Student: The target is the DUF5085 domain-containing protein from Kurthia, and the binder is a nanobody, with residues numbered straight along each chain as shown.

Target sequence: MYRVKKYVKTIQKNLDKQTETLVNAFKNVENLKFPADAKVLIVVSSMDDLSDEQFEIYLAVNEDMFDSVDAVDDNSEYSDGVYLVDSAILYKEFDTGKQLEQFVDFFEKNDLEEITMKEVSDWVKKCFDLAQVTLPLPIYFRFTDEEDALNLVTGKWEEDQMEIEL

Starting nanobody: QVQLQESGGGLVQAGGSLRLSCAASGSIDLIEFMGWYRQAPGKEREQVAGIYDDGDTEYADSVKGRFTISRDNDTVYLQMNSLKPEDTAVYYCAAEVDRDPSNPFSETYWGQGTQVTVSS

The two are predicted to dock like this:
Amino acid sequence: MYRVKKYVKTIQKNLDKQTETLVNAFKNVENLKFPADAKVLIVVSSMDDLSDEQFEIYLAVNEDMFDSVDAVDDNSEYSDGVYLVDSAILYKEFDTGKQLEQFVDFFEKNDLEEITMKEVSDWVKKCFDLAQVTLPLPIYFRFTDEEDALNLVTGKWEEDQMEIEL
Amino acid sequence: QVQLQESGGGLVQAGGSLRLSCAASGSIDLIEFMGWYRQAPGKEREQVAGIYDDGDTEYADSVKGRFTISRDNDTVYLQMNSLKPEDTAVYYCAAEVDRDPSNPFSETYWGQGTQVTVSS
């Protein structure tokens, strides 16, 4: 049987296994050297759909919320993405096709996508605060397919990333 | 495996009270939720009340303010006050077991049920 409270508790426990990893990853970002055309740092979650029980968090170094910087040469300490968390589990794979079918029904009836996105973003904000870093660029968190971004310094969601002041 | 034994059912007049008990035995270390369900003749089984391992509780709207769930170790109690004829049903205890904390699925075990009859 599936319950929303158990689901939330499960994903919170699984995220918390990665808290030290993400905190240390944010501390390492403080030491990176960015190209001169970098204007903003975007922490991106690549979470897809219900069948993707694993997720990644990577750092994008951008001229704006959507335009990546070019790789300038081997002297830069970044690539097309630097993984902050390269394999984390939200929940374990289903033991049976019946459990998967039950989960899909449960997920749809309870708006679990929105709940999951809230738990992940709250956890990322917590890890950023725990890292106590000072960065030379603004830093935001977003989901791959979402227009809104969380300002990791202020904790405020900012709509329409094209209007975010740098 | 988990075994559940209900007790405390019976016949009571409207406005009266009953206290149901559910004792869990077997592999009880992994129980994270225990609850009470009821089934009246010709109706589907419905959740009445539940209690989590952290002490959080939930109630059906039809019983809020009249019923109280509580837990003492491996035993769960349902205090039923201000009973009404529509509360007449077989009451089932259920336990949900967390075998893998990384998996949101819980395995559910059921008691045999205890009859509650509320006469007008």

Every structure here, and every gain or loss in binding, is a computed prediction and not a laboratory measurement. The first variant carries D53->L/D100->V, one mutation in CDR2 and one in CDR3. How does it do?

Tutor: It ranks lower than the starting design, which stays the best design so far. Before the change, D53 forms a salt bridge with the target's K9, and D100 forms one with the target's K92. L53 finds no steady partner, while V100 still rests against K92 but without a charge. Losing two negative charges opposite lysines probably hurts, though the pair can't show which loss matters more.

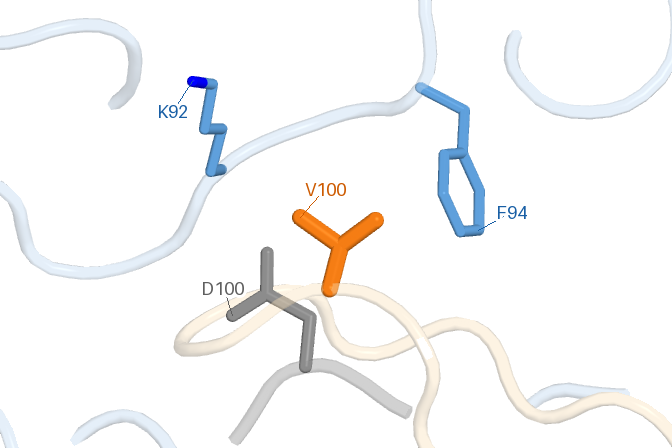
Close-up of D100->V near the target's K92 and F94, with the old side chain in gray, the new one in orange and the target in blue. These views use one predicted model apiece and draw its polar contacts as dashes; a bond that most other predictions lack is treated as absent in the text.

Student: Next is D54->G/D100->P, again CDR2 plus CDR3.

Tutor: This variant ranks much lower, so neither mutation is kept. D54 starts out in a salt bridge with the target's K5, and D100 in one with K92. G54 and P100 both lack steady contacts, and the neighboring S102 loses its backbone pairing with K92. Again two acids facing lysines disappear together, which likely explains much of the drop without dividing the blame.

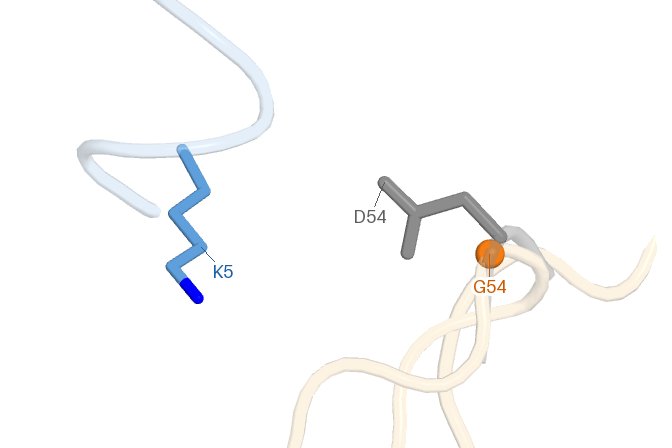
Close-up of D54->G beside the target's K5.

Student: What about a single mutation in CDR3, E96->D?

Tutor: E96->D is predicted to be helpful, and D96 is carried forward. The glutamate lies against the target's M1 and R3 and has a salt bridge with R3. The aspartate gives up the broader contact but keeps the salt bridge. Perhaps the shorter, less flexible acid holds the same charge pairing at a lower cost.

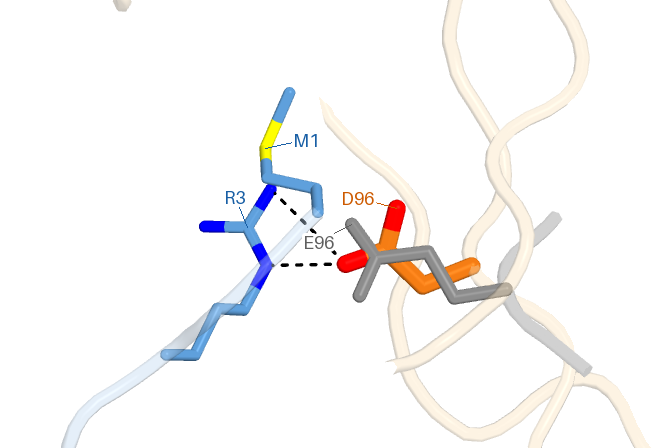
Close-up of E96->D beside the target's M1 and R3.

Student: With D96 in place, the next variant is N103->S/T108->R, both in CDR3.

Tutor: It ranks much lower, and the best design so far doesn't change. N103 had a backbone H-bond to the target's K6, and T108 sat against the target's M1. The variant's own placement is too uncertain to read new contacts from. A bulky, charged arginine may fit poorly beside a methionine, but the pairing leaves N103->S under suspicion too.

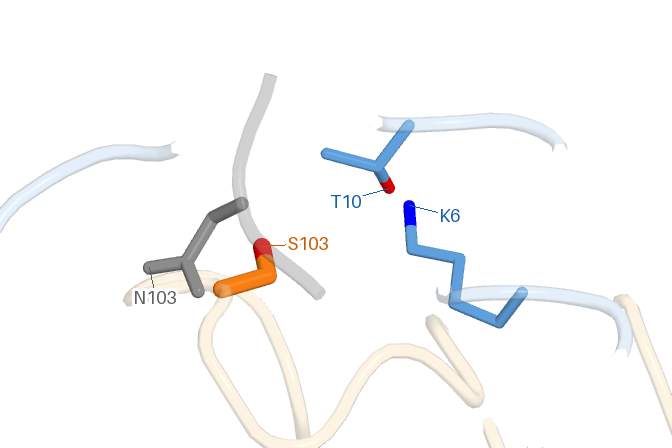
Close-up of N103->S near the target's K6 and T10, with the variant laid onto the earlier design's pose.

Student: And P101->S/S106->A, also in CDR3?

Tutor: Together they are predicted to be harmless: the ranking hardly moves, and neither is adopted. P101 loses its backbone H-bond to the target's T10, but S101 still lies against K13. A106 keeps the backbone pairing with the target's M1 and also touches K6. That pairing doesn't rely on the serine side chain, which may be why its removal is tolerated.

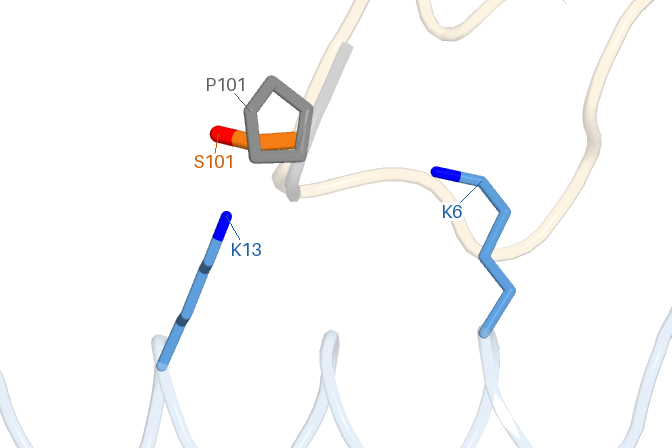
Close-up of P101->S near the target's K6 and K13.

Student: Now F33->L in CDR1 with D100->L in CDR3.

Tutor: The pair ranks lower and is dropped. L33 still rests on the target's R3, as F33 does. L100, however, loses the salt bridge with K92 and makes only marginal contact with the target's D95. Nearby, Y52 comes away from R3 and P101 from K13. The missing charge at 100 is a plausible cause, but the change at 33 can't be cleared.

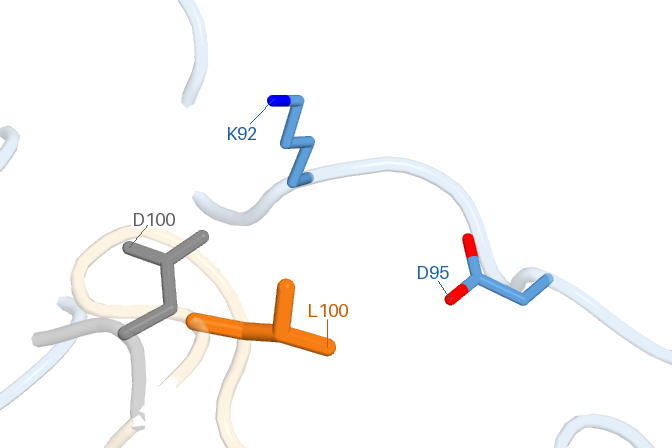
Close-up of D100->L near the target's K92 and D95.

Student: How does E32->Y/P104->M fare, with one mutation in CDR1 and one in CDR3?

Tutor: It ranks lower, despite some added contacts. E32 lies against the target's K6. Y32 does too, and its side chain adds an H-bond to K6's backbone. M104 keeps P104's contacts with the target's Y2, Y7, Y91 and F103 and adds T10 and F94. Meanwhile S102 loses its H-bond to N14 and its backbone pairing with K92, and P101 leaves K13. Perhaps the longer, more flexible methionine unsettles the loop, but the contacts don't prove it.

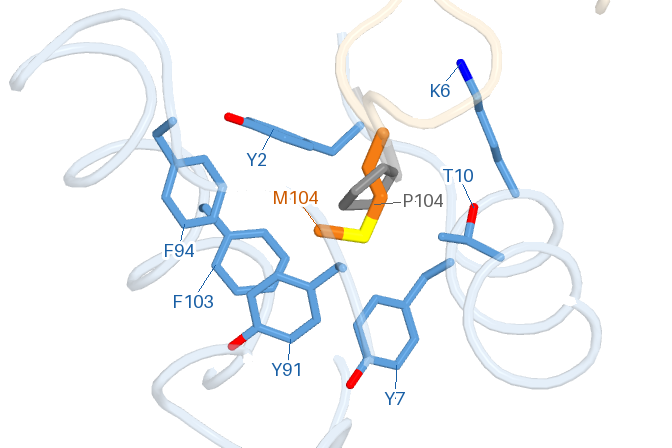
Close-up of P104->M among the target's Y2, K6, Y7, T10, Y91, F94 and F103.

Student: Then a single mutation in CDR3, D98->N.

Tutor: That one ranks much lower. D98 forms a salt bridge with the target's K6. Asparagine is nearly the same size but uncharged, so the lost charge is the likeliest reason. The variant's placement isn't predicted with confidence, so what N98 does instead is unknown.

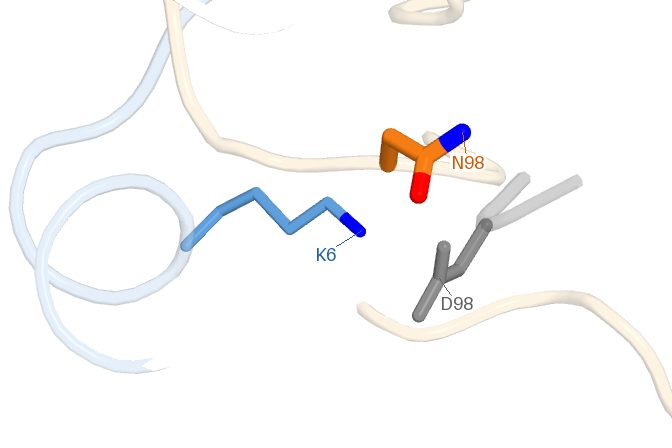
Close-up of D98->N near the target's K6, with the variant laid onto the earlier design's pose.

Student: Another single mutation, P104->N?

Tutor: It is predicted to be very harmful, and P104 stays. The proline sits among the target's Y2, Y7, Y91 and F103. N104 still reaches Y2, Y7 and F103 and gains T10, but it leaves Y91, and S102 loses its H-bond to N14. A polar amide is probably a poor match for a pocket this rich in aromatic rings.

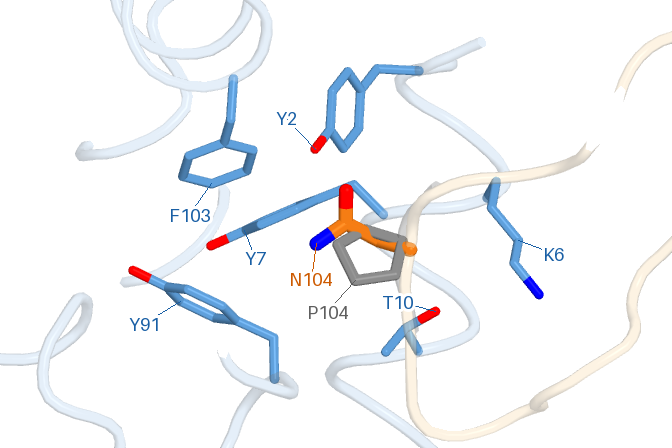
Close-up of P104->N near the target's Y2, K6, Y7, T10, Y91 and F103.

Student: Next comes E32->D/N103->S, in CDR1 and CDR3.

Tutor: This variant ranks higher, and both mutations join D96 in the best design so far. D32 has only slight contact with the target's K6, less than E32 had. S103 makes backbone H-bonds to both K6 and T10, where N103 reached only K6. S102 gives up its H-bond to N14. The smaller serine may let the loop's backbone come closer, but the two mutations are not tested apart.

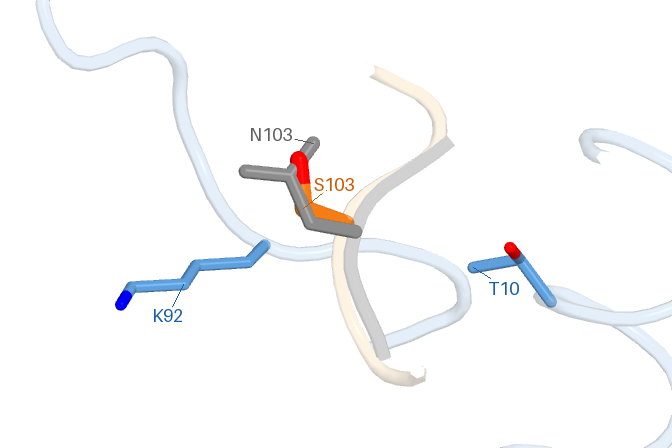
Close-up of N103->S near the target's T10 and K92.

Student: From there, D98->S/P101->E in CDR3?

Tutor: The ranking stays about level, so the pair is not adopted. S98 replaces the salt bridge to the target's K6 with an H-bond, while D32 now forms a salt bridge with K6. E101 trades P101's contact with K13 for a salt bridge with K17. S103 loses its backbone H-bond to K6. The new charge pairs may make up for the old one.

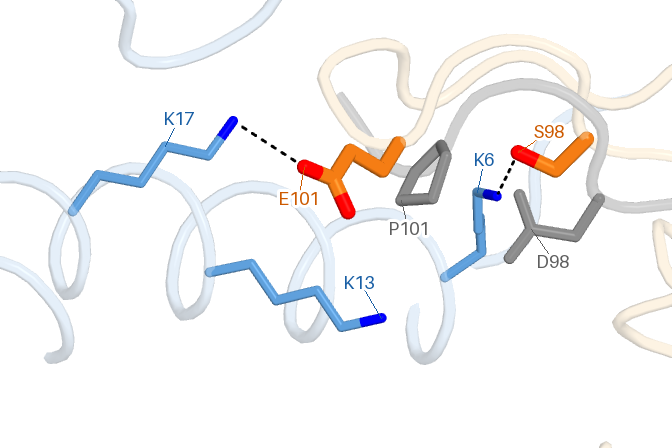
Close-up of P101->E and D98->S near the target's K6, K13 and K17.

Student: And D98->T/S103->L?

Tutor: These too are predicted to be harmless together, and the best design so far stands. T98 touches the target's K6 and H-bonds to it, and D32 again supplies a salt bridge there. L103 loses the backbone H-bonds to K6 and T10 but lies against K92, E93 and F94. D54 loses its salt bridge with K5, while D56 gains one with K9. Gains and losses seem to balance.

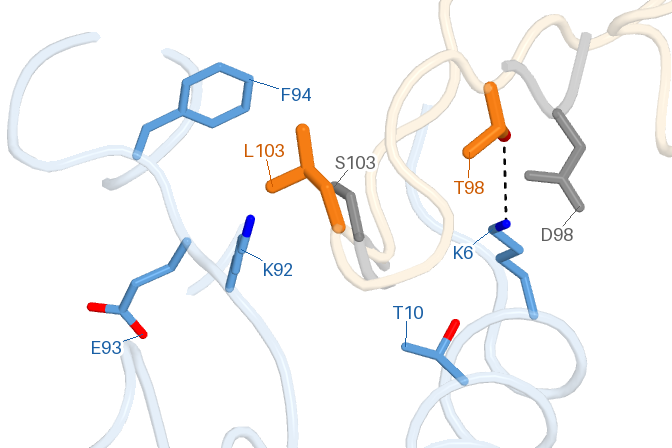
Close-up of S103->L and D98->T near the target's K6, T10, K92, E93 and F94.

Student: What if both CDR3 acids change, as D96->N/D98->Y?

Tutor: The variant ranks lower. N96 loses the salt bridge with the target's R3 and scarcely meets R3 or M1. Y98 still lies against K6 but can't pair with its charge. D32 and E58 pick up salt bridges with K6 and R3, yet S103 loses its backbone H-bonds to K6 and T10. Removing two acids from a basic surface is the likely problem, with no way to split the harm.

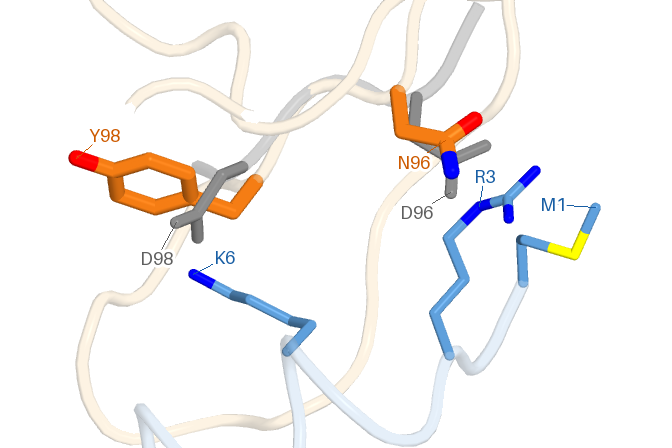
Close-up of D96->N and D98->Y near the target's M1, R3 and K6.

Student: Now F105->Y/S106->N, side by side in CDR3.

Tutor: The pair is predicted to be helpful, and both are carried forward. Y105 keeps F105's contacts with the target's Y2 and Q99 but leaves M1. N106 keeps the backbone pairing with M1 and adds contact with K6. S102 regains an H-bond to N14, while P104 loses Y7. These modest swaps don't clearly explain the gain.

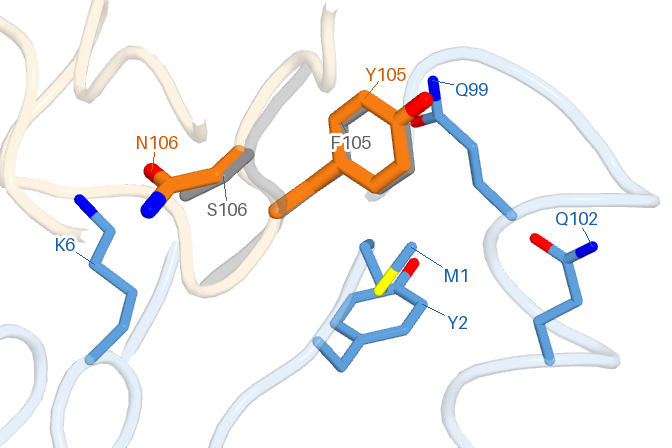
Close-up of F105->Y and S106->N near the target's M1, Y2, K6, Q99 and Q102.

Student: Then S103->N/N106->S, which puts the starting residues back at both positions?

Tutor: It ranks much lower, and S103 and N106 stay. N103 touches the target's T10 but loses the backbone H-bonds to K6 and T10. S106 has no steady contact, so the pairing with M1 goes as well. D53 also loses its salt bridge with K9. The lost backbone H-bonds probably matter, though the two reversals share the blame.

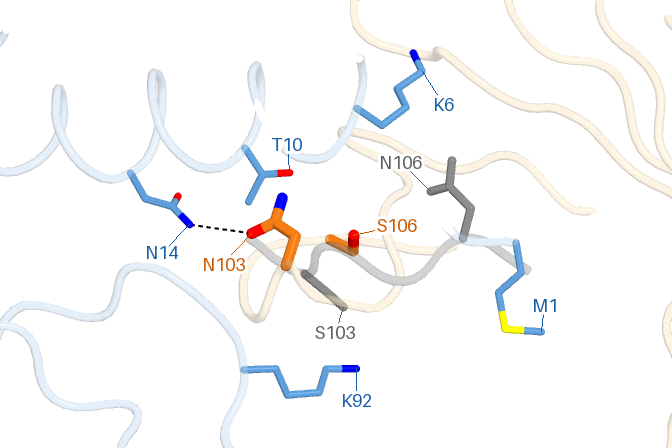
Close-up of S103->N and N106->S near the target's M1, K6, T10, N14 and K92.

Student: Back in CDR1, how about F33->N alone?

Tutor: This single mutation ranks much lower. F33 lies against the target's R3, whereas N33 only grazes it. Y52 also leaves R3, and framework Q47 loses its H-bond to it. A small polar side chain likely can't replace the broad aromatic face that phenylalanine offers the arginine.

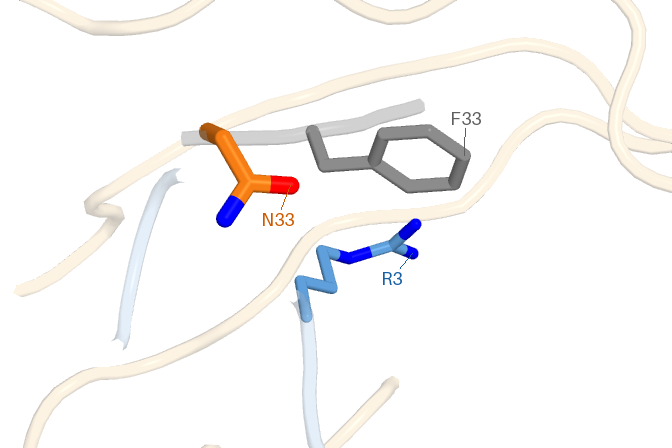
Close-up of F33->N beside the target's R3.

Student: The last variant is D32->R/S102->Q, in CDR1 and CDR3.

Tutor: It ranks much lower. D32 has only slight contact with the target's K6, but S102 is busy: it H-bonds to N14 and K17 and pairs through its backbone with K92. In the variant the nanobody settles in a different pose, where R32 scarcely meets R3 and Q102 has no steady contact. Adding a positive charge near a basic surface is a plausible cause, but S102->Q may contribute.

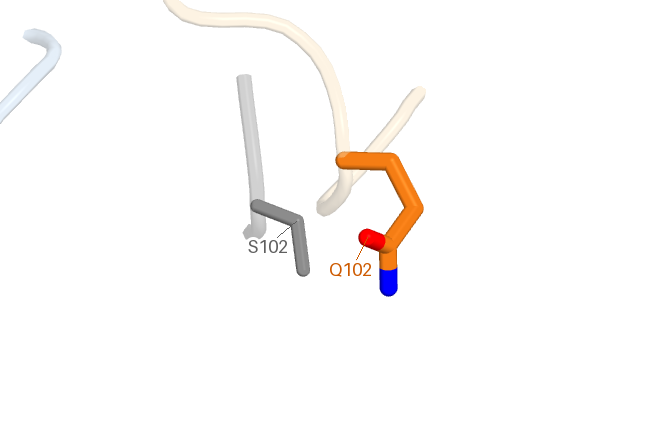
Close-up of S102->Q with the old binder laid onto the new pose, where no target residue is close enough to be drawn.

Student: So which design ends up as the best?

Tutor: It is the one carrying E32->D/E96->D/N103->S/F105->Y/S106->N, and it ranks far higher than the starting design.

Final nanobody: QVQLQESGGGLVQAGGSLRLSCAASGSIDLIDFMGWYRQAPGKEREQVAGIYDDGDTEYADSVKGRFTISRDNDTVYLQMNSLKPEDTAVYYCAADVDRDPSSPYNETYWGQGTQVTVSS

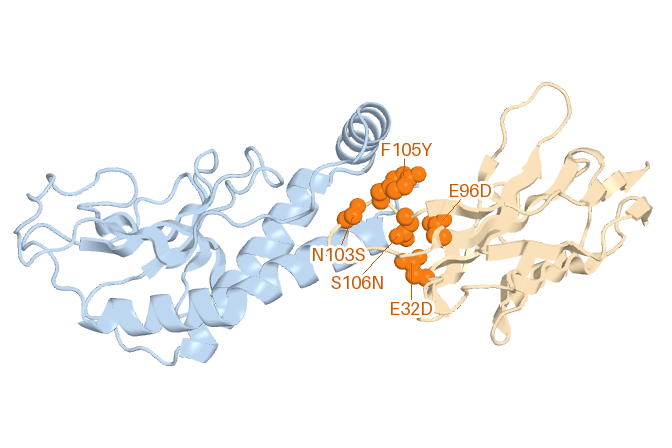
The whole final complex, with the target in pale blue, the binder in pale orange and the side chains that differ from the start as orange spheres.

Student: What does this target want from a binder?

Tutor: The predictions favor acids facing its basic surface. At 96, aspartate pairs with the target's R3 and ranks above glutamate. D53, D54 and D100 face K9, K5 and K92, and every variant that replaces them ranks lower, though always as part of a pair. D98 faces K6: asparagine alone is very harmful, yet serine and threonine are harmless in later pairs, where D32 also reaches K6. At 32, a short acid belongs to a helpful pair, while tyrosine and arginine appear only in harmful ones.

Two positions call for other chemistry. Position 33 favors an aromatic side chain against R3, and position 104 favors a compact proline among Y2, Y91, F94 and F103. Asparagine alone is very harmful at either.

The rest of CDR3 depends heavily on its backbone. S103 H-bonds to K6 and T10 that way, N106 pairs with M1, and S102 pairs with K92. Serine at 103 and tyrosine and asparagine at 105 and 106 arrive in helpful pairs, so their separate worth is unknown. Position 101 looks tolerant, since serine and glutamate are both harmless there in pairs.

What the predictions advise against is stripping acids from the lysine-facing positions, putting a polar amide at 33 or 104, and, with less certainty, placing arginine at 32 or 108.